Scientist: The target is a DUF4388 domain-containing protein from Cyanobacteriota: MKQENELPFGSDILADLQRGKLMIVNARKRNGLILYKDFHAEFAGPGSAVGGSFDMACQRVLPVGNFSLLEPESDEDRQKAYLIRRQWIRFTKQVTDEPQPIQRAQKILTQFEAFFDAQTVAQMPDEAFARLVGVLPQTVHMVRRSGGDSDGSRR

The starting design is a 64-residue minibinder: MSLKERLMKAMLAAAEGSKEAIKEFPALEKEQDIKELEALLKKYEAQGNEEKAEQARRDIARLQ

Modelled complex:
């Protein structure tokens, strides 16, 4: 049995976002939604608001992890979810302060691996990470192929 | 625990209904703001941009 306000399996997430529906990423699951926009992407982690006027321009979505969406049940739910979405955006923005593209790609991959796990990250396309931190997909591909482990031989 | 880890923990607890986590969040965001301003200050000092460096110093002082 699903949570009372959990959205039905198979709902059209993108259509709902484009019409401005407000939804919340389930805070009780290790999950999130990648929102592809014109030239970038955003990550909405657990508890984040998605939709509303801010996400009407979303062009494509990528669910990550044990993905689940809830309908907000109060104004308090909406306000908390916006605060949480803002903080997930700030976490990603901190990565973009790194000026070197290779370092941005490494940093976002490391952060996602710490939050989710290596298997989940391995299944995410290079383009998702590239759009999150403003690098080329080839940059992400190079970092994943070389693996941080090969540099661990310094000693 | 790092500031990022503290923010993430508070954020998830708030989403699950913790009123204490919601109350705590502004102080954690202020700490995050100060850290970001300190990084900018260091950048502006390295560039010799005294006008922006001084603005960053005033902004940090205002938050503390």
């Amino acid at each position: 049995m699903k949570q009372e306000n959990e959205l039905p399996f198979g709902s059209d997430i993108l259509a709902d976002l484009q019409r401005g529906k407000l939804m919340i990423v389930n805070a009780r699951k290790r999950n999130g939604l990648i929102l592809y926009k014109d030239f970038h992407a955003e990550f909405a982690g657990p508890g984040s608001a998605v939709g509303g006027s801010f996400d009407m321009a979303c062009q494509r979505v990528l669910p990550v992890g044990n993905f689940s969406l809830l309908e907000p049940e109060s104004d308090e739910d909406r306000q908390k979810a916006y605060l949480i979405r803002r903080q997930w955006i700030r976490f990603t923005k901190q990565v973009t302060d790194e000026p070197q593209p290779i370092q941005r790609a490494q940093k976002i991959l490391t952060q996602f691996e710490a939050f989710f796990d290596a298997q989940t990250v391995a299944q995410m396309p290079d383009e998702a990470f590239a759009r999150l931190v403003g690098v080329l997909p080839q940059t992400v591909h190079m970092v994943r192929r070389s693996g941080g482990d090969s540099d661990g031989s310094r000693r | 625990m790092s500031l990022k880890e503290r923010l993430m923990k508070a954020m998830l607890a708030a989403a699950e209904g913790s009123k204490e986590a919601i109350k705590e969040f502004p102080a954690l965001e202020k700490e995050q703001d100060i850290k970001e301003l300190e990084a900018l200050l260091k950048k502006y000092e390295a560039q010799g941009n005294e006008e922006k460096a001084e603005q960053a110093r005033r902004d940090i002082a205002r938050l503390q």

Colleague: Every structure and binding outcome here is predicted, not measured.

Scientist: What does F25L do to the binder?

Colleague: Computed binding goes down compared with the starting design, which remains the reference. Phe25, on the binder's second helix, rests against the target's Gln87, whereas the leucine mutant cannot be placed reliably. The broad ring may supply contact that a smaller, branched side chain cannot.

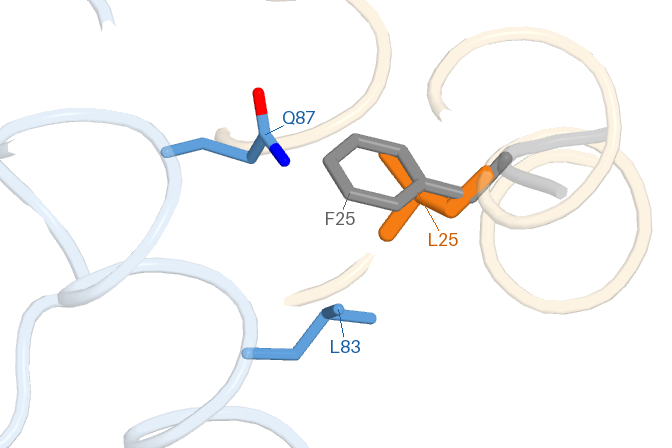
F25L is shown near target Leu83 and Gln87, with the old side chain gray, the new one orange and target residues blue. Here and below, any dashes link polar atoms that lie close in one sampled model; some don't hold up in repeat predictions, and the text doesn't count them.

Scientist: What about L12H/E16Y, on the first helix?

Colleague: That mutant ranks worse. In the reference, binder Leu12 meets target Pro46 and binder Glu16 meets target Arg28, both in target loops. The substitutions make one side chain more polar and remove the other's charge. No dependable complex emerges, and either could be responsible.

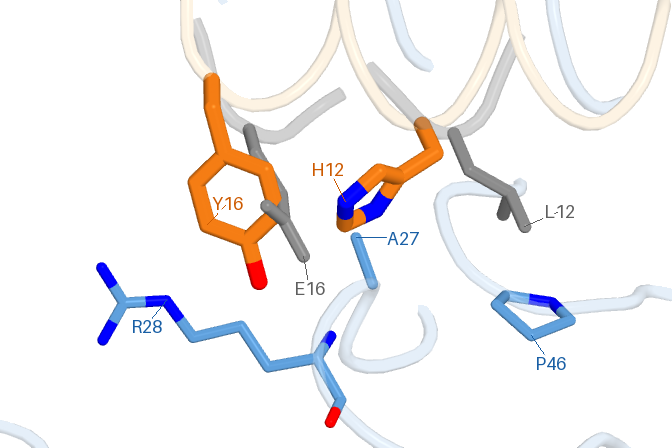
L12H/E16Y is overlaid on the reference pose near target Ala27, Arg28 and Pro46.

Scientist: And Q32W/E36D, on the second helix?

Colleague: Predicted affinity is lower. Binder Gln32 hydrogen-bonds to target Gln87 and lies against Arg90, while binder Glu36 forms a salt bridge with that arginine and a hydrogen bond with target Gln94. A bulky indole and a shorter acid could each disturb this network, but the mutant's placement is uncertain.

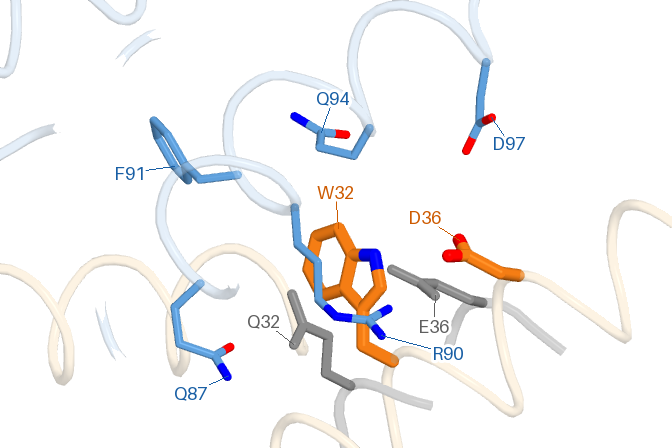
Q32W/E36D appears with target Gln87, Arg90, Phe91, Gln94 and Asp97.

Scientist: How does L12A fare?

Colleague: It is predicted to bind worse, with no well-defined binding mode. Alanine is probably too short to maintain the leucine's nonpolar contact with target Pro46.

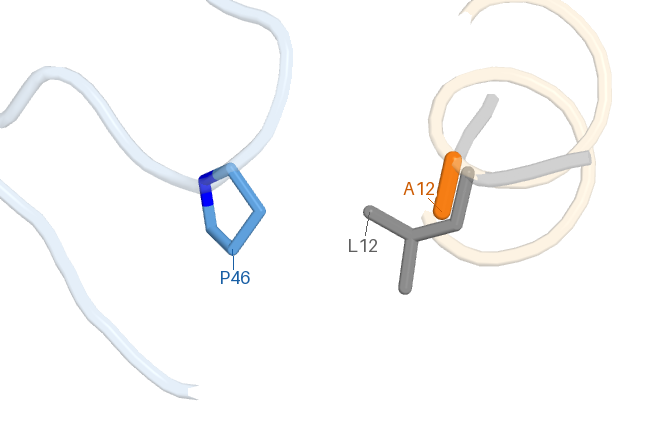
L12A is overlaid on the reference pose beside target Pro46.

Scientist: What happens with E29N/E51R?

Colleague: Computed binding goes up, and this becomes the reference. On the binder's second helix, Glu29 gives up a salt bridge with target Arg86, and neutral Asn29 instead hydrogen-bonds to target Gln87 and Arg90. Other contacts shift: binder Leu12 gains target Phe115, while binder Glu36 loses its bridge to Arg90. Position 51, on the third helix, has no persistent target contact before or after. That suggests Asn29 matters more, though neither substitution is tested alone.

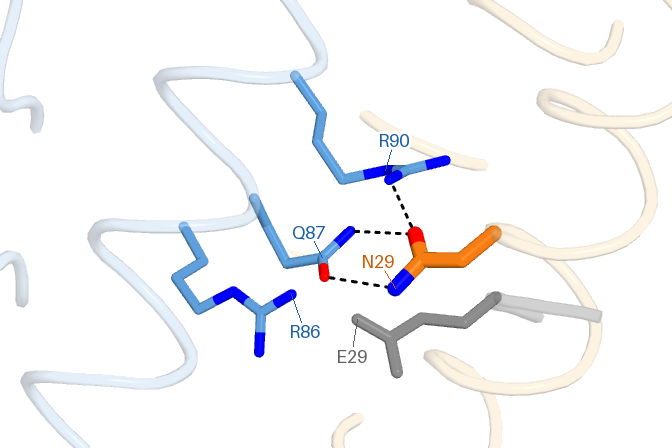
E29N is shown with target Arg86, Gln87 and Arg90.

Scientist: And K4R, on the first helix?

Colleague: It ranks better and is carried forward. Like the lysine, Arg4 lies against target Phe91 and Gln111 and hydrogen-bonds to the latter, so its partners alone don't explain the gain. Its flat guanidinium may suit a site combining a ring and an amide. Elsewhere, binder Met11 regains target Ile84 and binder Ala14 regains a backbone hydrogen bond with target Lys80, although some other contacts drop away.

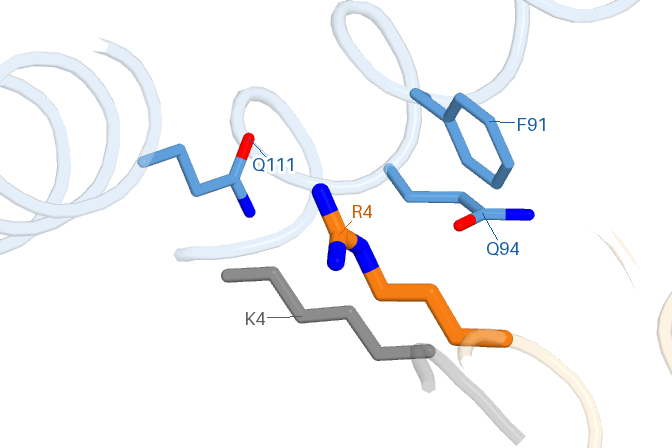
K4R appears beside target Phe91, Gln94 and Gln111.

Scientist: What does D33R do?

Colleague: Predicted affinity is far lower. Asp33, on the binder's second helix, forms a salt bridge with target Arg90. Reversing the charge would bring two positive groups together, a plausible reason why no convincing complex is found.

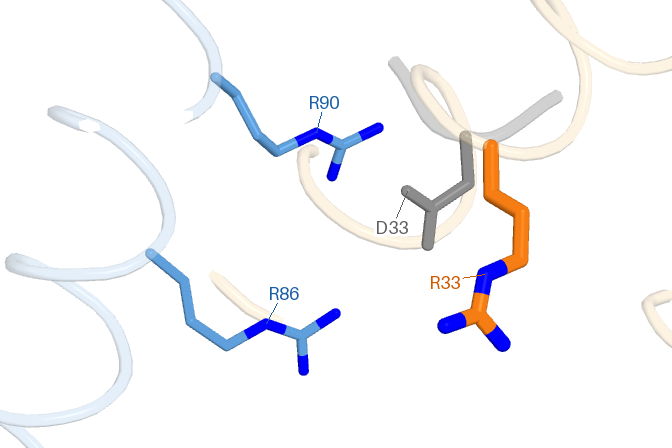
D33R is overlaid on the reference pose near target Arg86 and Arg90.

Scientist: How about F25P/D33S?

Colleague: The pair is computed to be strongly unfavorable, leaving the binder's position unresolved. Proline removes the ring that meets target Gln87 and, lacking a backbone amide hydrogen, can distort a helix. Serine removes the charge facing target Arg90. This mutant alone cannot separate those effects.

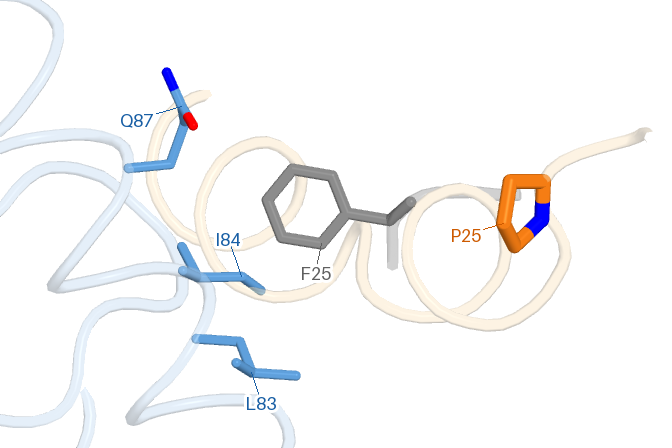
F25P is overlaid on the reference pose near target Leu83, Ile84 and Gln87.

Scientist: And R4Y?

Colleague: Computed binding goes down sharply. Tyrosine still touches target Phe91 but loses both the packing and the hydrogen bond with target Gln111. Binder Gln32 and Glu36 also lose their hydrogen bonds to target Gln94, though binder Asp33 gains a salt bridge with target Arg86. A rigid ring seems unable to engage both of the arginine's partners.

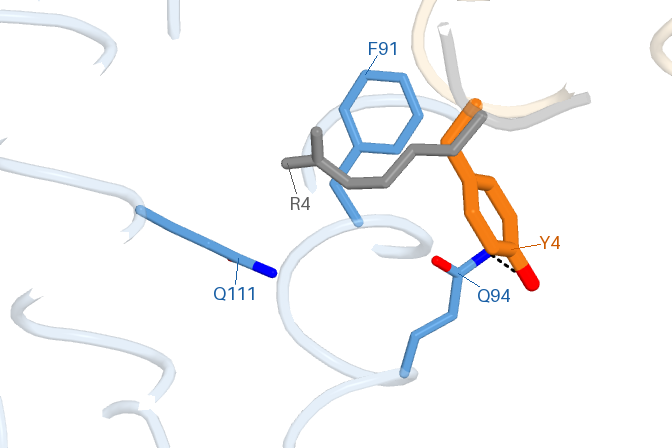
R4Y is shown with target Phe91, Gln94 and Gln111.

Scientist: Where does M8Q/F25P land?

Colleague: It ranks far worse. Met8, on the binder's first helix, nestles against target Trp88 and Phe91. Glutamine would offer those rings a polar amide, but the proline is present too, and without a trustworthy structure the loss can't be assigned to either.

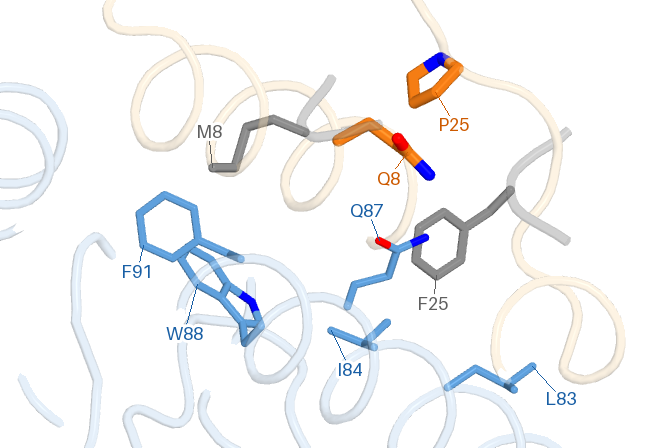
M8Q/F25P appears with target Leu83, Ile84, Gln87, Trp88 and Phe91.

Scientist: What about A14Q, on the first helix?

Colleague: It is predicted to bind much worse. Binder Ala14 hydrogen-bonds to target Lys80 through its backbone, which glutamine could also do, so that contact doesn't explain the result. There may be too little room for a longer side chain, but the mutant's geometry is too uncertain to tell.

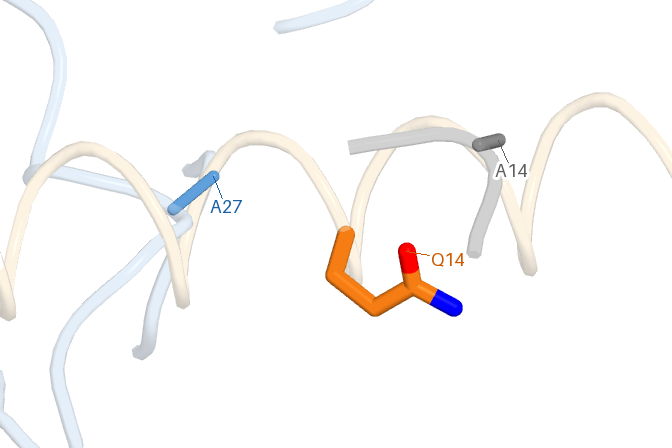
A14Q is overlaid on the reference pose beside target Ala27.

Scientist: How does R4L compare?

Colleague: Predicted affinity is lower. Leucine contacts target Phe91, Gln94, Val95 and Gln111, but its side chain cannot hydrogen-bond, and binder Ala14 also loses its bond to target Lys80. Together with the tyrosine result, this suggests that nonpolar contact does not replace the hydrogen bond to Gln111.

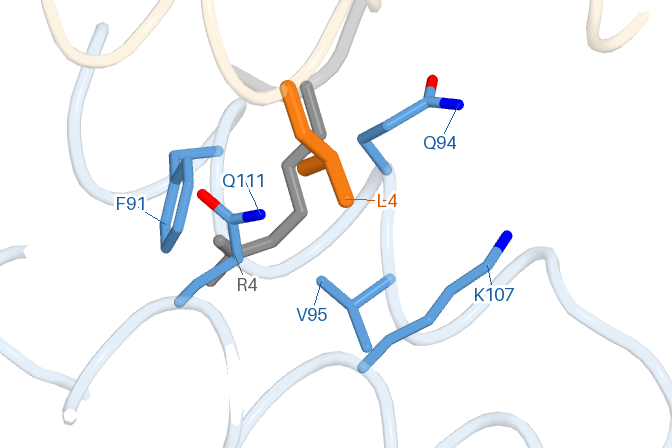
R4L is shown near target Phe91, Gln94, Val95 and Gln111, with the old binder overlaid on the new pose.

Scientist: What does F25L do on the current reference?

Colleague: It again ranks worse. This time the complex is interpretable: leucine loses the ring's contact with target Gln87 and only grazes target Leu83. Some contacts appear elsewhere, but binder Ala14, Gln32 and Glu36 lose hydrogen bonds, so the ring may help seat the wider interface.

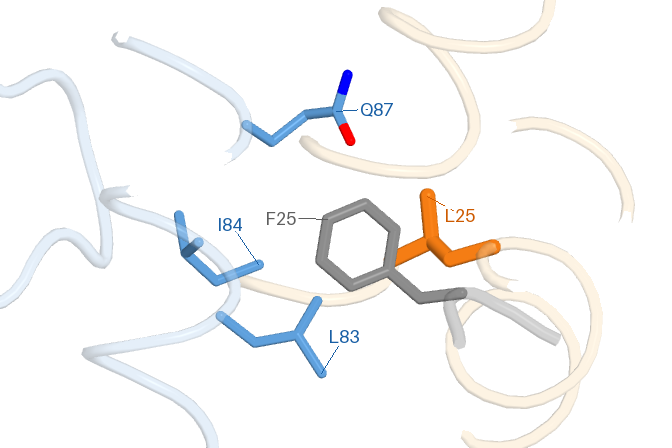
F25L appears beside target Leu83, Ile84 and Gln87.

Scientist: And M8Y/M11V?

Colleague: Computed binding goes down steeply, and no reliable arrangement emerges. Both first-helix methionines lie against target Trp88 and Phe91, with Met11 also reaching target Ile84 and Gln87. Flexible methionine can mold itself to rings. Tyrosine may crowd them and short, branched valine may leave a gap, but the effects aren't separated.

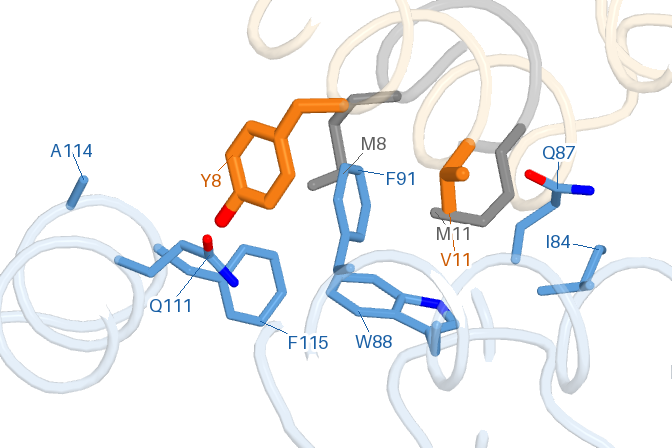
M8Y/M11V is shown with target residues including Ile84, Gln87, Trp88, Phe91 and Phe115.

Scientist: What about P26L, on the second helix?

Colleague: It is computed to be favorable and joins the reference. The proline has no lasting target contact, and leucine only brushes target Leu83. Binder Asn29 gains a hydrogen bond to target Arg86, while binder Glu36 loses one to target Gln94. These small changes explain little, so the benefit may come from a more regular helix.

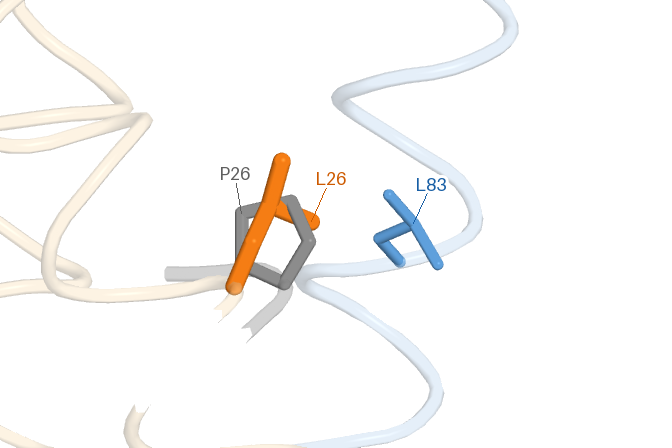
P26L appears next to target Leu83.

Scientist: How does D33S fare alone?

Colleague: Predicted affinity is about the same, so the reference keeps Asp33. Serine replaces the salt bridge to target Arg90 with a hydrogen bond, which apparently suffices. That points toward proline as the problem in F25P/D33S, although the reference has since changed.

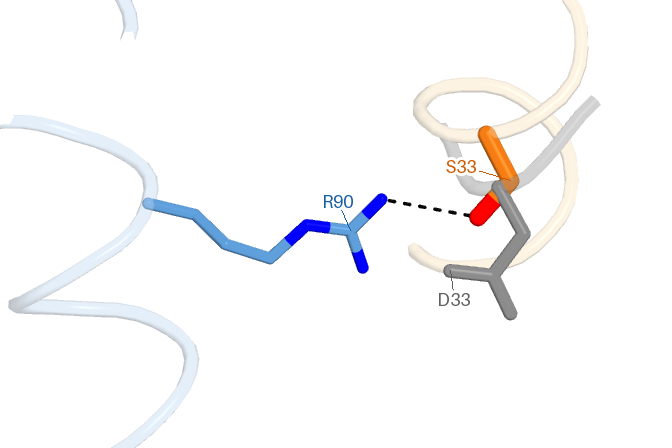
D33S is shown with target Arg90.

Scientist: And F25Y?

Colleague: Computed binding is essentially unchanged, and Phe25 stays. The phenylalanine now touches target Leu83, Ile84 and Gln87. Tyrosine keeps Leu83 and Gln87 and adds a hydrogen bond to the latter, but loses Ile84, and a few contacts lapse elsewhere. The ring seems to be what counts, with no net benefit from the hydroxyl.

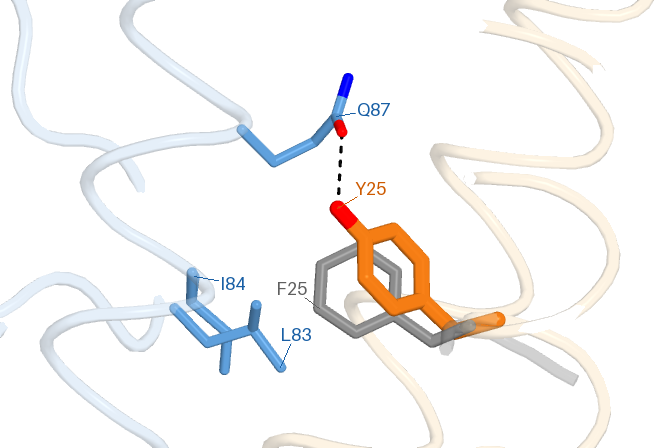
F25Y appears with target Leu83, Ile84 and Gln87.

Scientist: What does L12I do?

Colleague: That mutant is predicted to bind worse. Isoleucine loses the contact with target Pro46 and only skims target Phe115. It is as large as leucine but branches closer to the backbone, so, as with alanine, reach toward Pro46 may be the issue.

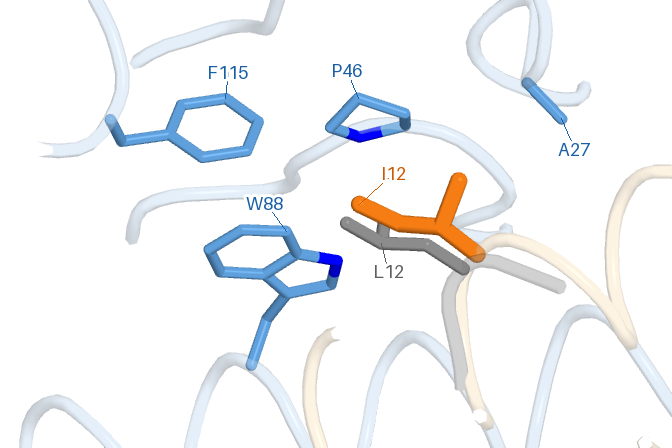
L12I is shown among target Ala27, Pro46, Trp88 and Phe115.

Scientist: And M8H?

Colleague: It ranks far worse and cannot be docked with any certainty. Histidine is stiffer and more polar than methionine, and probably fits poorly against target Trp88 and Phe91. Here position 8 changes alone, showing that it is sensitive in its own right.

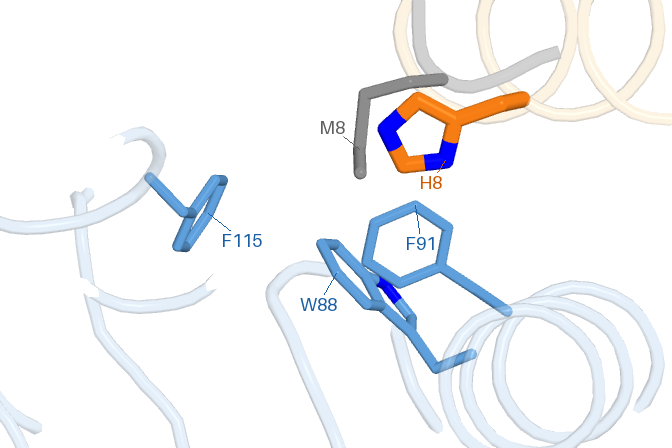
M8H appears beside target Trp88, Phe91 and Phe115.

Scientist: Which design is best overall?

Colleague: The one carrying K4R/P26L/E29N/E51R, which ranks far better than the start and has a confidently predicted interface: MSLRERLMKAMLAAAEGSKEAIKEFLALNKEQDIKELEALLKKYEAQGNERKAEQARRDIARLQ

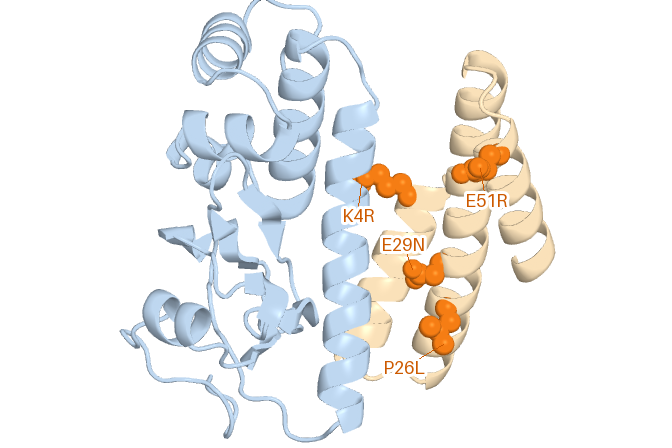
The final complex shows the target in pale blue and the binder in pale orange, with the K4R/P26L/E29N/E51R side chains as orange spheres.

Scientist: So what does this target want from a binder?

Colleague: On the binder's first helix, the predictions favor flexible nonpolar side chains, Met8 and Met11, against target Trp88 and Phe91, with binder Leu7 alongside. They favor arginine at 4 to touch target Phe91 while hydrogen-bonding to Gln111, leucine at 12 to reach target Pro46, and a small alanine at 14.

On the second helix, they favor an aromatic ring at 25 against target Gln87, and leucine over proline at 26. Binder Asn29, Gln32, Asp33 and Glu36 supply a polar face around target Arg90, with serine tolerated at 33.

They disfavor arginine at 33, histidine at 8, glutamine at 14, leucine or tyrosine at 4, alanine or isoleucine at 12, and leucine or probably proline at 25.